Interviewer: What is the target?

Designer: It is the adipose-secreted signaling protein of Aspidochirotida, a group of sea cucumbers, though the sequence may cover just one domain.

Interviewer: Where does the binder sit? Here is the target: MEESKISADVPVTPTKERRRSRTNSRVHFPEDVHDSEIKASHEYNSMIDVNLGFLQTHHVYEVQFTIQDSVKGPVTTSIDRQVIVKSVEAFPTQDGTGHDIVLTVLGHKDGIVNESFKLTSQDDPSLQVTVLLHTKVLGKDQGTPHLKDGIHVIGIEGGDDESESSDASVAME

And the starting antibody Fv: VH: EVQLQQSGPELEKPGASVKISCMASGYTFTDYTMNWVKQSNGKSLEWIGNIILLFDIIRYNQKFKDKATLTVDKSSSTAYMQLKSLTSEDSAVYYCARPLRGGRSNSGMAYWGQGTSVTVSS VL: DIVMTQSPATLSVTPGDRVSLSCRASQSISIKYHWYQQKSHESPRLLIKYGYPLNIPSRFSGSGSGSDFTLSINSVEPEDVGVYYCQNVYQVPFTFGSGTKLEIK

Modelled complex:
Amino acid sequence: MEESKISADVPVTPTKERRRSRTNSRVHFPEDVHDSEIKASHEYNSMIDVNLGFLQTHHVYEVQFTIQDSVKGPVTTSIDRQVIVKSVEAFPTQDGTGHDIVLTVLGHKDGIVNESFKLTSQDDPSLQVTVLLHTKVLGKDQGTPHLKDGIHVIGIEGGDDESESSDASVAME
Amino acid sequence: EVQLQQSGPELEKPGASVKISCMASGYTFTDYTMNWVKQSNGKSLEWIGNIILLFDIIRYNQKFKDKATLTVDKSSSTAYMQLKSLTSEDSAVYYCARPLRGGRSNSGMAYWGQGTSVTVSS
Amino acid sequence: DIVMTQSPATLSVTPGDRVSLSCRASQSISIKYHWYQQKSHESPRLLIKYGYPLNIPSRFSGSGSGSDFTLSINSVEPEDVGVYYCQNVYQVPFTFGSGTKLEIK
Repeated sequence: MEESKISADVPVTPTKERRRSRTNSRVHFPEDVHDSEIKASHEYNSMIDVNLGFLQTHHVYEVQFTIQDSVKGPVTTSIDRQVIVKSVEAFPTQDGTGHDIVLTVLGHKDGIVNESFKLTSQDDPSLQVTVLLHTKVLGKDQGTPHLKDGIHVIGIEGGDDESESSDASVAME
Repeated sequence: EVQLQQSGPELEKPGASVKISCMASGYTFTDYTMNWVKQSNGKSLEWIGNIILLFDIIRYNQKFKDKATLTVDKSSSTAYMQLKSLTSEDSAVYYCARPLRGGRSNSGMAYWGQGTSVTVSS
Repeated sequence: DIVMTQSPATLSVTPGDRVSLSCRASQSISIKYHWYQQKSHESPRLLIKYGYPLNIPSRFSGSGSGSDFTLSINSVEPEDVGVYYCQNVYQVPFTFGSGTKLEIK
């Protein structure tokens, strides 16, 4: 029996090497490893989905993540409705494959938020990508969320309680 | 056109207090954070704290929490820092500085005042 | 507090030299760092924000993510004399390094 199958001859495609190096481990990871990262989808139809997980009302956050996108080089940013996103900056990655994104986020109402912003090429304004953010904002007394890596509380709206923003959450991480 | 004009040099005795002003012009004052920085011996830089005016959030370096008090007067577009219980270790140049972009606390201090020299005689 | 360690303390060079200034954070801070230049009798000038150059000559570049950062000048000019500081902007307090003085031999 040697269907010693030519299917064993199927070459590993080289285009998956970066993914394989991250997922190449056949060793099982601990069961609790995985949702701590902000993940951006692959770009599809000039759209990238990003899940921020849970946030709290009246907390001001700085959010950082990286996307891989088709818009090369410097961009301008625009916010469609400004529901929770108060500012966006985008910096070309050093490897030229995408952008590092830094947001300021503040939500006043609890609930699910799906909010978009756009990156537009400074070199060719016809080139755009839209980033769609997904989050659930928790109201008072709905608990304190576990924030994903890249999300930091910078303060509580209208407050001067510096110890919560600097000492408790940031120093332990 | 952005300008941060600080108050003039201060010479004080130990135990006194001083209040340094930083008057902003050429932009919408309340849209930007104001930072304060100490420079000792012409070299050593220390971040003292800031006010994020868009959100009314004040943050201190814990080292300075009992030394410095940060306030603003929005009607005059002026930020203030009061230093209390002065010692010779407080002798330094103090800067106010505004970030490059509004709505952020840590977007880089792109605009600086000229500095205010505080000298505490022993 | 995050400690930012700069080396060397002083760097004496000849115009045209390629130089590298080192900054190390006591923990990972991702891209959340800045570089400043301070010339004699001047306020600091922001050069690099989150590792990205801002309105500065192309001979300057920043590299690194995590805990090790480098400011490079690929052909030093006399006007580059001054003290260079890195700054943590990952978390308060936004600490500075002790500075690297760049001078011409």

Designer: It covers a mostly beta-strand surface, where target V60, F91 and V102 offer nonpolar patches and target E62 and E89 carry negative charge. Numbering runs sequentially along each chain, with no antibody scheme. All the structures and binding effects here are computed, and however plausible, none is measured.

Interviewer: What does VH I57→V do in CDR-H2?

Designer: It causes a large predicted loss. The isoleucine rests against target V60 and G155, whereas the valine variant has no reliable placement on the target. Valine is only one carbon shorter, so that reach may matter, though there are no new contacts to confirm it. The starting design remains the running best.

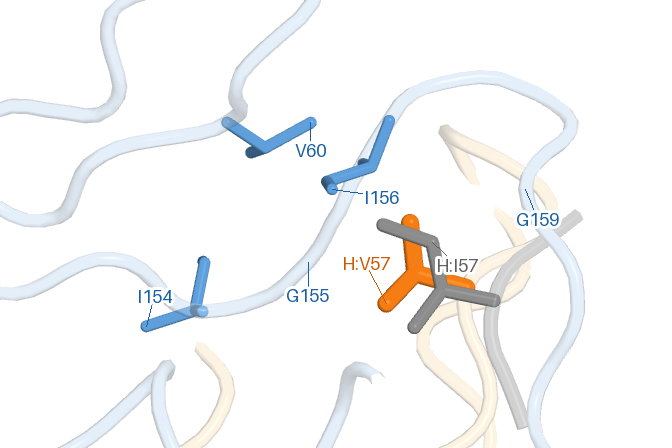
VH I57→V near target V60 and G155, with the old side chain gray, the new one orange and target residues blue. Dashes in these pictures mark polar contacts in a single prediction; the description keeps to bonds found in a majority of the models.

Interviewer: And VH S105→T, in CDR-H3?

Designer: That mutation is predicted to be helpful. Serine only grazes target I154, while threonine settles against it, probably because the added methyl group suits a hydrocarbon neighbor. The Fv also moves: VL Y50 gains a hydrogen bond to target E62, and VH R101 loses its packing against target E89. This variant becomes the running best.

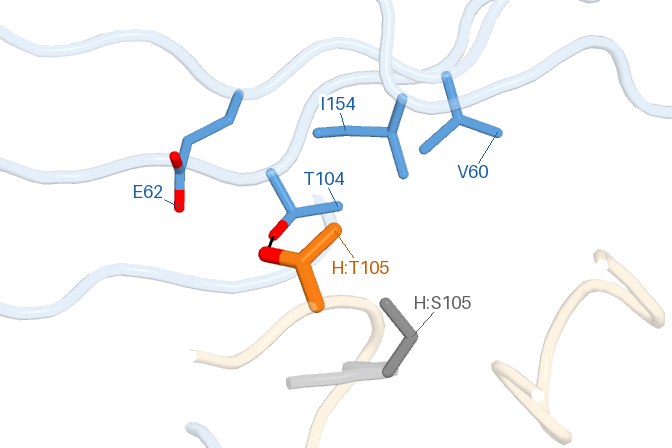
VH S105→T with target V60, E62, T104 and I154.

Interviewer: What about VH R104→S, next door?

Designer: It gives a better predicted binder and is carried forward. The arginine began with salt bridges to target E62 and E89, but in the running best it instead lies against target S87 and hydrogen-bonds to the backbone of target K86. Serine just brushes target S87 and T104. The Fv repositions, and VH R101 regains target E89. My inference is that a small side chain lets the loop seat better.

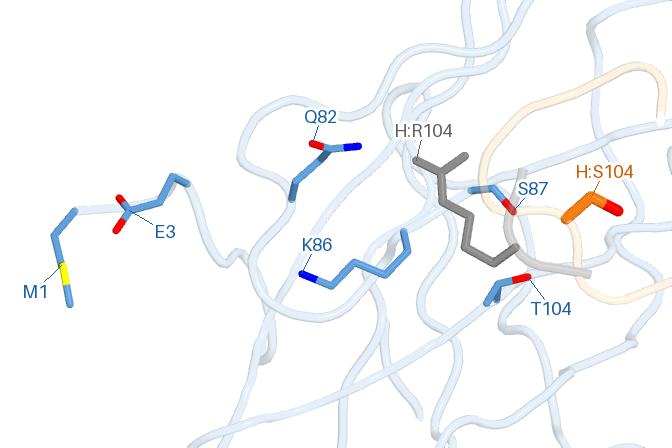
VH R104→S with target K86, S87 and T104.

Interviewer: How does VL Q91→E fare in CDR-L3?

Designer: It is predicted to be harmless, with no real gain. Neither residue keeps hold of the target, which may be why the new charge matters little. Elsewhere VH N106 picks up packing and a hydrogen bond with target E62, but the running best is unchanged.

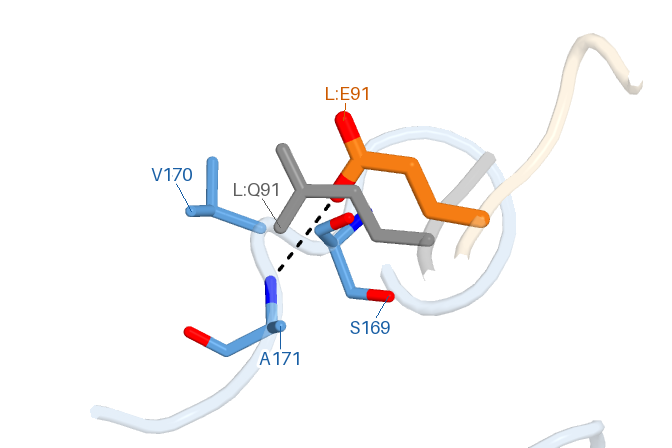
VL Q91→E with target S169, V170 and A171.

Interviewer: What happens with VL Y50→G, in CDR-L2?

Designer: The predicted loss is large, so the tyrosine stays. Its ring lies against target F91 and V102, and glycine has no side chain to cover them. The Fv moves, and VH I57 loses contact with target I156. New hydrogen bonds, from VH N106 to target E62 and from the VL G64 backbone to target Q94, apparently cannot replace the aromatic packing.

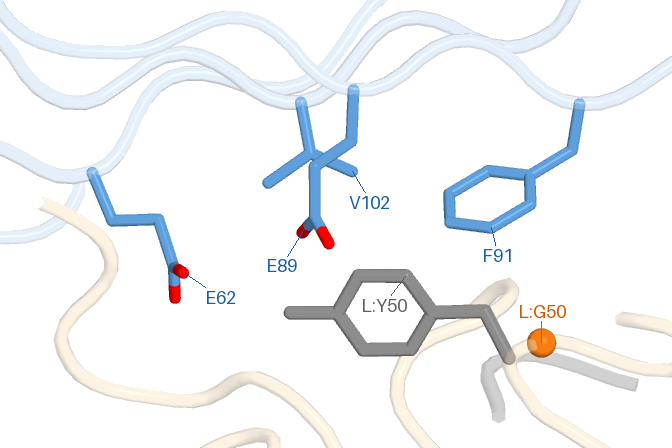
VL Y50→G with target E62, E89, F91 and V102.

Interviewer: And VH N106→T, back in CDR-H3?

Designer: Predicted binding is about unchanged, and the mutation is not adopted. Asparagine skims target E62 and E89. With some movement of the Fv, threonine nestles against target E62 and hydrogen-bonds to it. A hydroxyl suits a carboxylate, but both must give up water to pair, which may cancel the benefit.

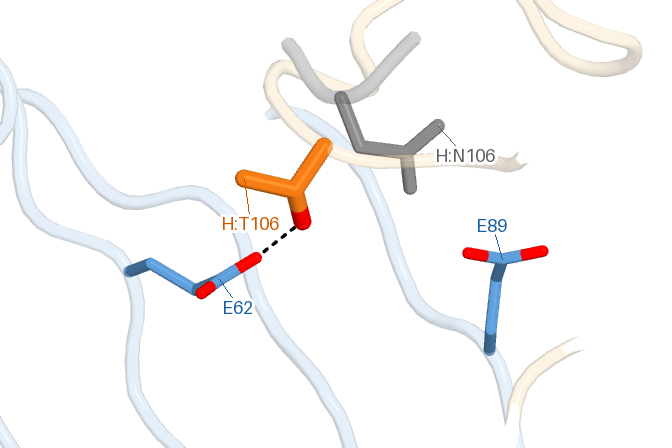
VH N106→T with target E62 and E89.

Interviewer: What about VH D56→Q/R59→L/G102→F together?

Designer: This variant is predicted to be very harmful and is dropped. The original contacts are all faint: VH D56 with target G158 and G159, VH R59 with target I154, and VH G102 with target S87. Afterward, no dependable arrangement of the complex emerges. Phenylalanine could crowd the loop or deny it a bend that glycine allows, but no single mutation can be blamed.

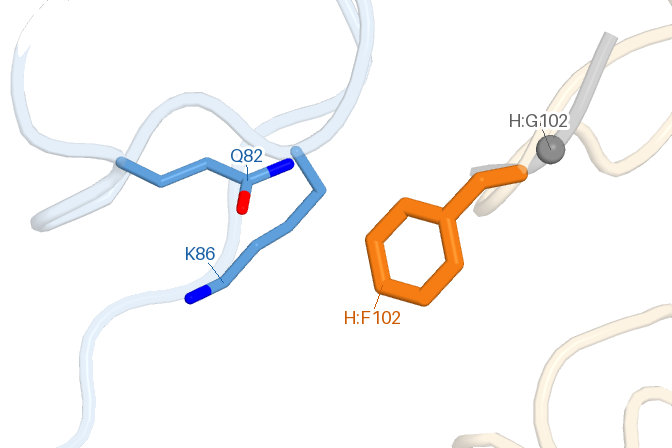
VH G102→F with target Q82 and K86.

Interviewer: How about VH I57→M/S104→G with VL S30→G?

Designer: That is a poorer predicted binder, so the running best stands. Methionine keeps the isoleucine's contacts with target V60, G155 and I156 and adds target I154, while VH I58 gains backbone hydrogen bonds to target G159 and D161. However, VH G104 loses serine's light contacts, the VH G103 backbone lets go of target T104, and VL G30 cannot make serine's hydrogen bond to target Q64. Those losses, perhaps with looser loops, may outweigh the gains.

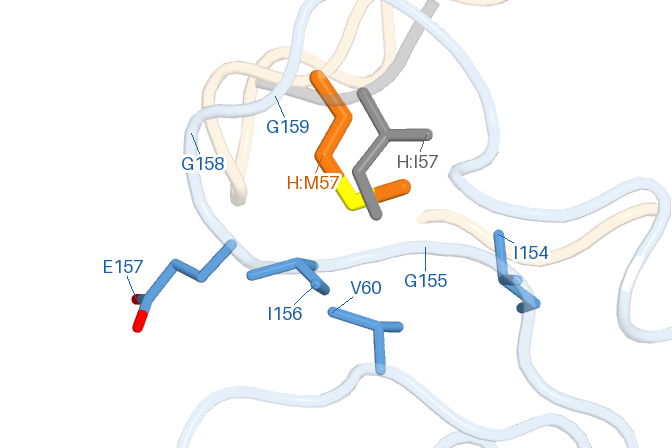
VH I57→M with target V60, I154, G155 and I156.

Interviewer: What comes of VH L100→D/N106→T with VL Q91→E?

Designer: A large predicted gain, making this the running best. VH T106 again leans on target E62 and hydrogen-bonds to it, and VL E91 now grazes target M172. VH L100 had no lasting contact, and the aspartate sits near target E89, where two negative charges should repel. Elsewhere, VH R101 gains hydrogen bonds to target T77 and the backbone of target V88, and VH F55 reaches target E157.

Interviewer: Does the aspartate deserve the credit?

Designer: That is unresolved. The other two mutations each changed little alone, but the aspartate never appears by itself, and its own contacts don't explain the gain. The combination may reshape CDR-H3 favorably.

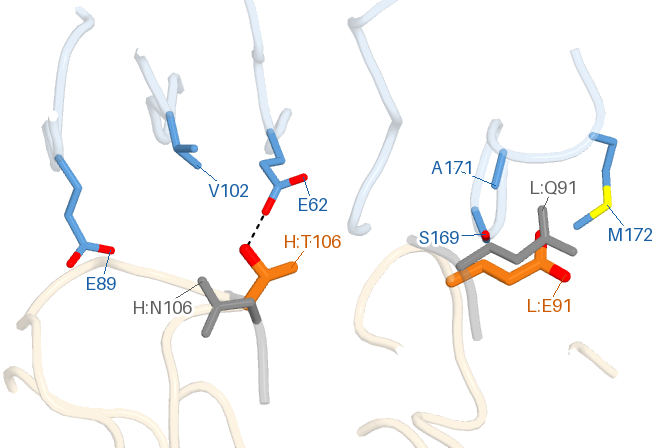
VH N106→T and VL Q91→E with target E62, E89 and M172.

Interviewer: What about VH F55→I/R101→K with VL S30→F?

Designer: It is a much poorer predicted binder and is set aside. VH F55 spans target V60, K86, T104, L106 and E157, with a backbone hydrogen bond to target G158. Isoleucine reaches only target V60, G155 and E157. VH K101 lies against target S87 and E89 but lacks arginine's hydrogen bonds. VL F30 trades the hydrogen bond to target Q64 for packing against target Q64 and D100. The Fv also moves, parting VH I57 from target V60. Any of these changes could contribute.

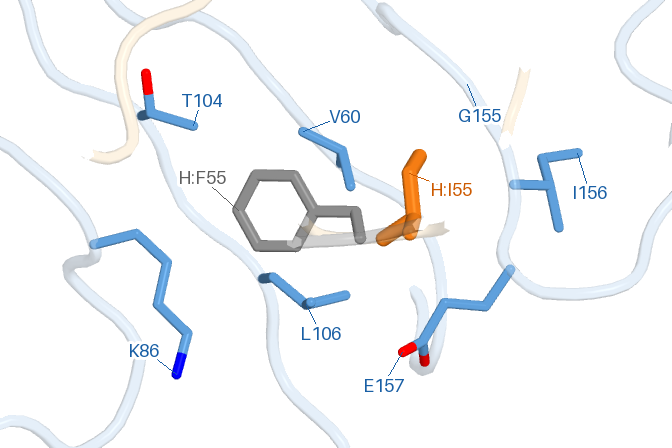
VH F55→I with target V60, K86, T104, L106 and E157.

Interviewer: And VH S104→R with VL Y90→I/V92→N?

Designer: The combination brings a large predicted loss and is not kept. Where serine touched lightly, arginine forms salt bridges to target E62 and E89. But the Fv shifts, VH R101 loses its hydrogen bond to target T77, and VH G102 loses one to target S87. VL I90 gives up tyrosine's contact with target H152, and VL N92 loses valine's faint touch on target S169. The blame cannot be divided, but added salt bridges do not guarantee a predicted gain.

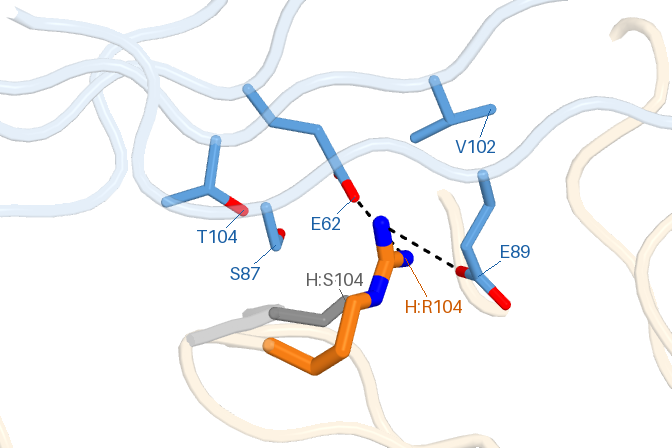
VH S104→R with target E62, S87 and E89.

Interviewer: How does VH F55→N/G102→N/S104→Q do?

Designer: It is predicted to be very harmful, so nothing is carried forward. The variant finds no credible position on the target, leaving only the old contacts to reason from. Asparagine probably cannot replace the broad nonpolar ring of VH F55. The other mutations add bulk where the VH G102 backbone bonds to target S87 and VH S104 lies close by.

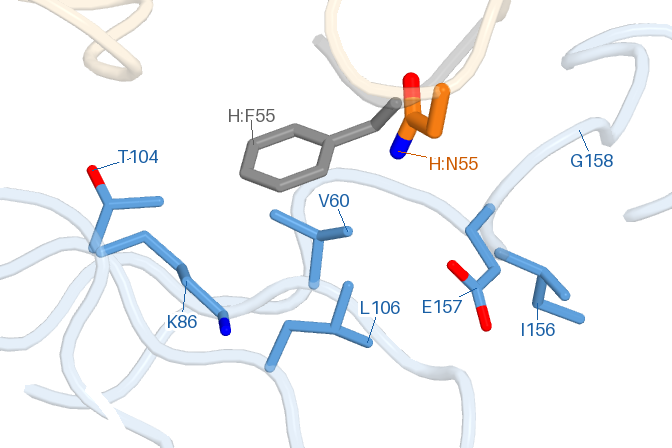
VH F55→N, laid onto the earlier design's pose, with target V60, T104 and L106.

Interviewer: What does VH S104→D do alone?

Designer: It produces a large predicted loss, and serine stays. Serine sits lightly by target S87, E89 and T104, whereas aspartate puts negative charge beside target E89, with VH D100 already nearby. VH R101 gains a salt bridge to target E89 but loses target T77, while VH G102 loses target S87 and VH F55 loses target E157. Repulsion probably disturbs the loop.

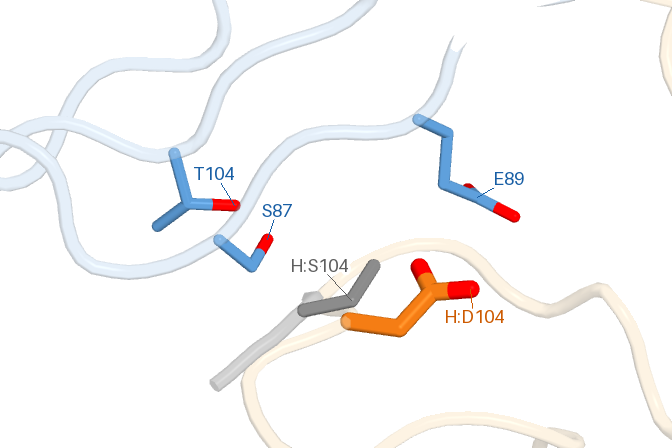
VH S104→D with target S87, E89 and T104.

Interviewer: And VL Y52→I, in CDR-L2?

Designer: It is predicted to be harmful and is left out. Tyrosine covers target F91 and P92, but isoleucine keeps only target F91. VL K32 also loses a hydrogen bond to target H152, and VH F55 loses target E157. A flat ring seems to span this patch better than a branched side chain.

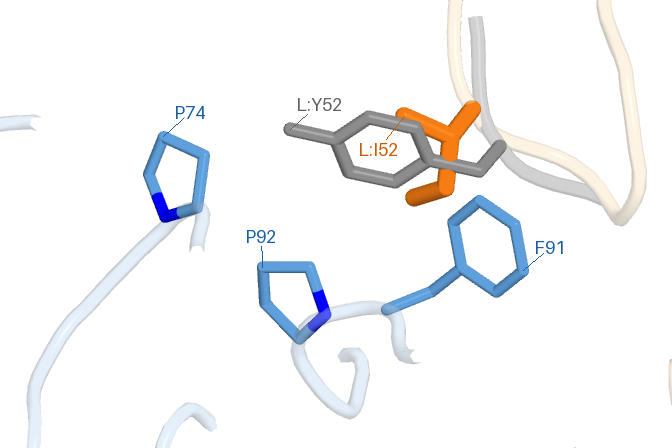
VL Y52→I with target P74, F91 and P92.

Interviewer: Which design is best overall?

Designer: The one carrying VH L100→D/R104→S/S105→T/N106→T and VL Q91→E. It is a much better predicted binder than the start, with a confidently modelled interface. Its sequence is: VH: EVQLQQSGPELEKPGASVKISCMASGYTFTDYTMNWVKQSNGKSLEWIGNIILLFDIIRYNQKFKDKATLTVDKSSSTAYMQLKSLTSEDSAVYYCARPDRGGSTTSGMAYWGQGTSVTVSS VL: DIVMTQSPATLSVTPGDRVSLSCRASQSISIKYHWYQQKSHESPRLLIKYGYPLNIPSRFSGSGSGSDFTLSINSVEPEDVGVYYCQNVYEVPFTFGSGTKLEIK

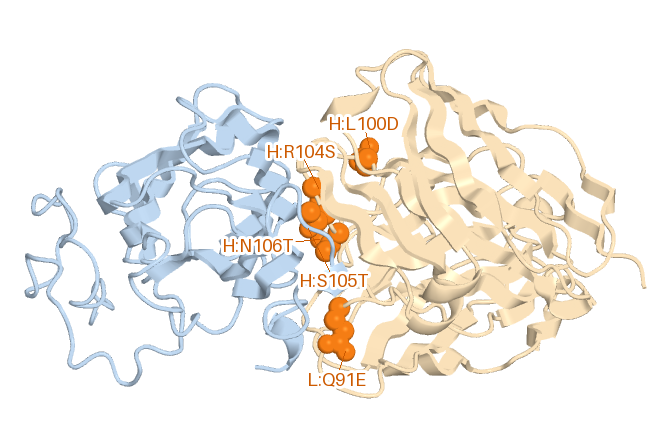
The final complex, with the target pale blue, the binder pale orange and side chains that differ from the start as orange spheres.

Interviewer: What does this target want from a binder?

Designer: The predictions favor aromatic rings at VL Y50 and Y52 over the target F91 patch, and isoleucine at VH 57 by target V60. In CDR-H3, they favor small, neutral serine at VH 104 and threonine at VH 105 against target I154. VH D100, VH T106 and VL E91 are supported only as a set.

VH F55's broad ring, VH R101's hydrogen bonds, VH G102's compactness, VL S30's hydroxyl and VL Y90's contact with target H152 also look worth keeping, though they were changed only in combinations. VL K32 and K49 pair with target E62 and E89 but were never varied. The predictions argue against shortening VH I57, removing the CDR-L2 rings, or placing either a long arginine or an acidic aspartate at VH 104.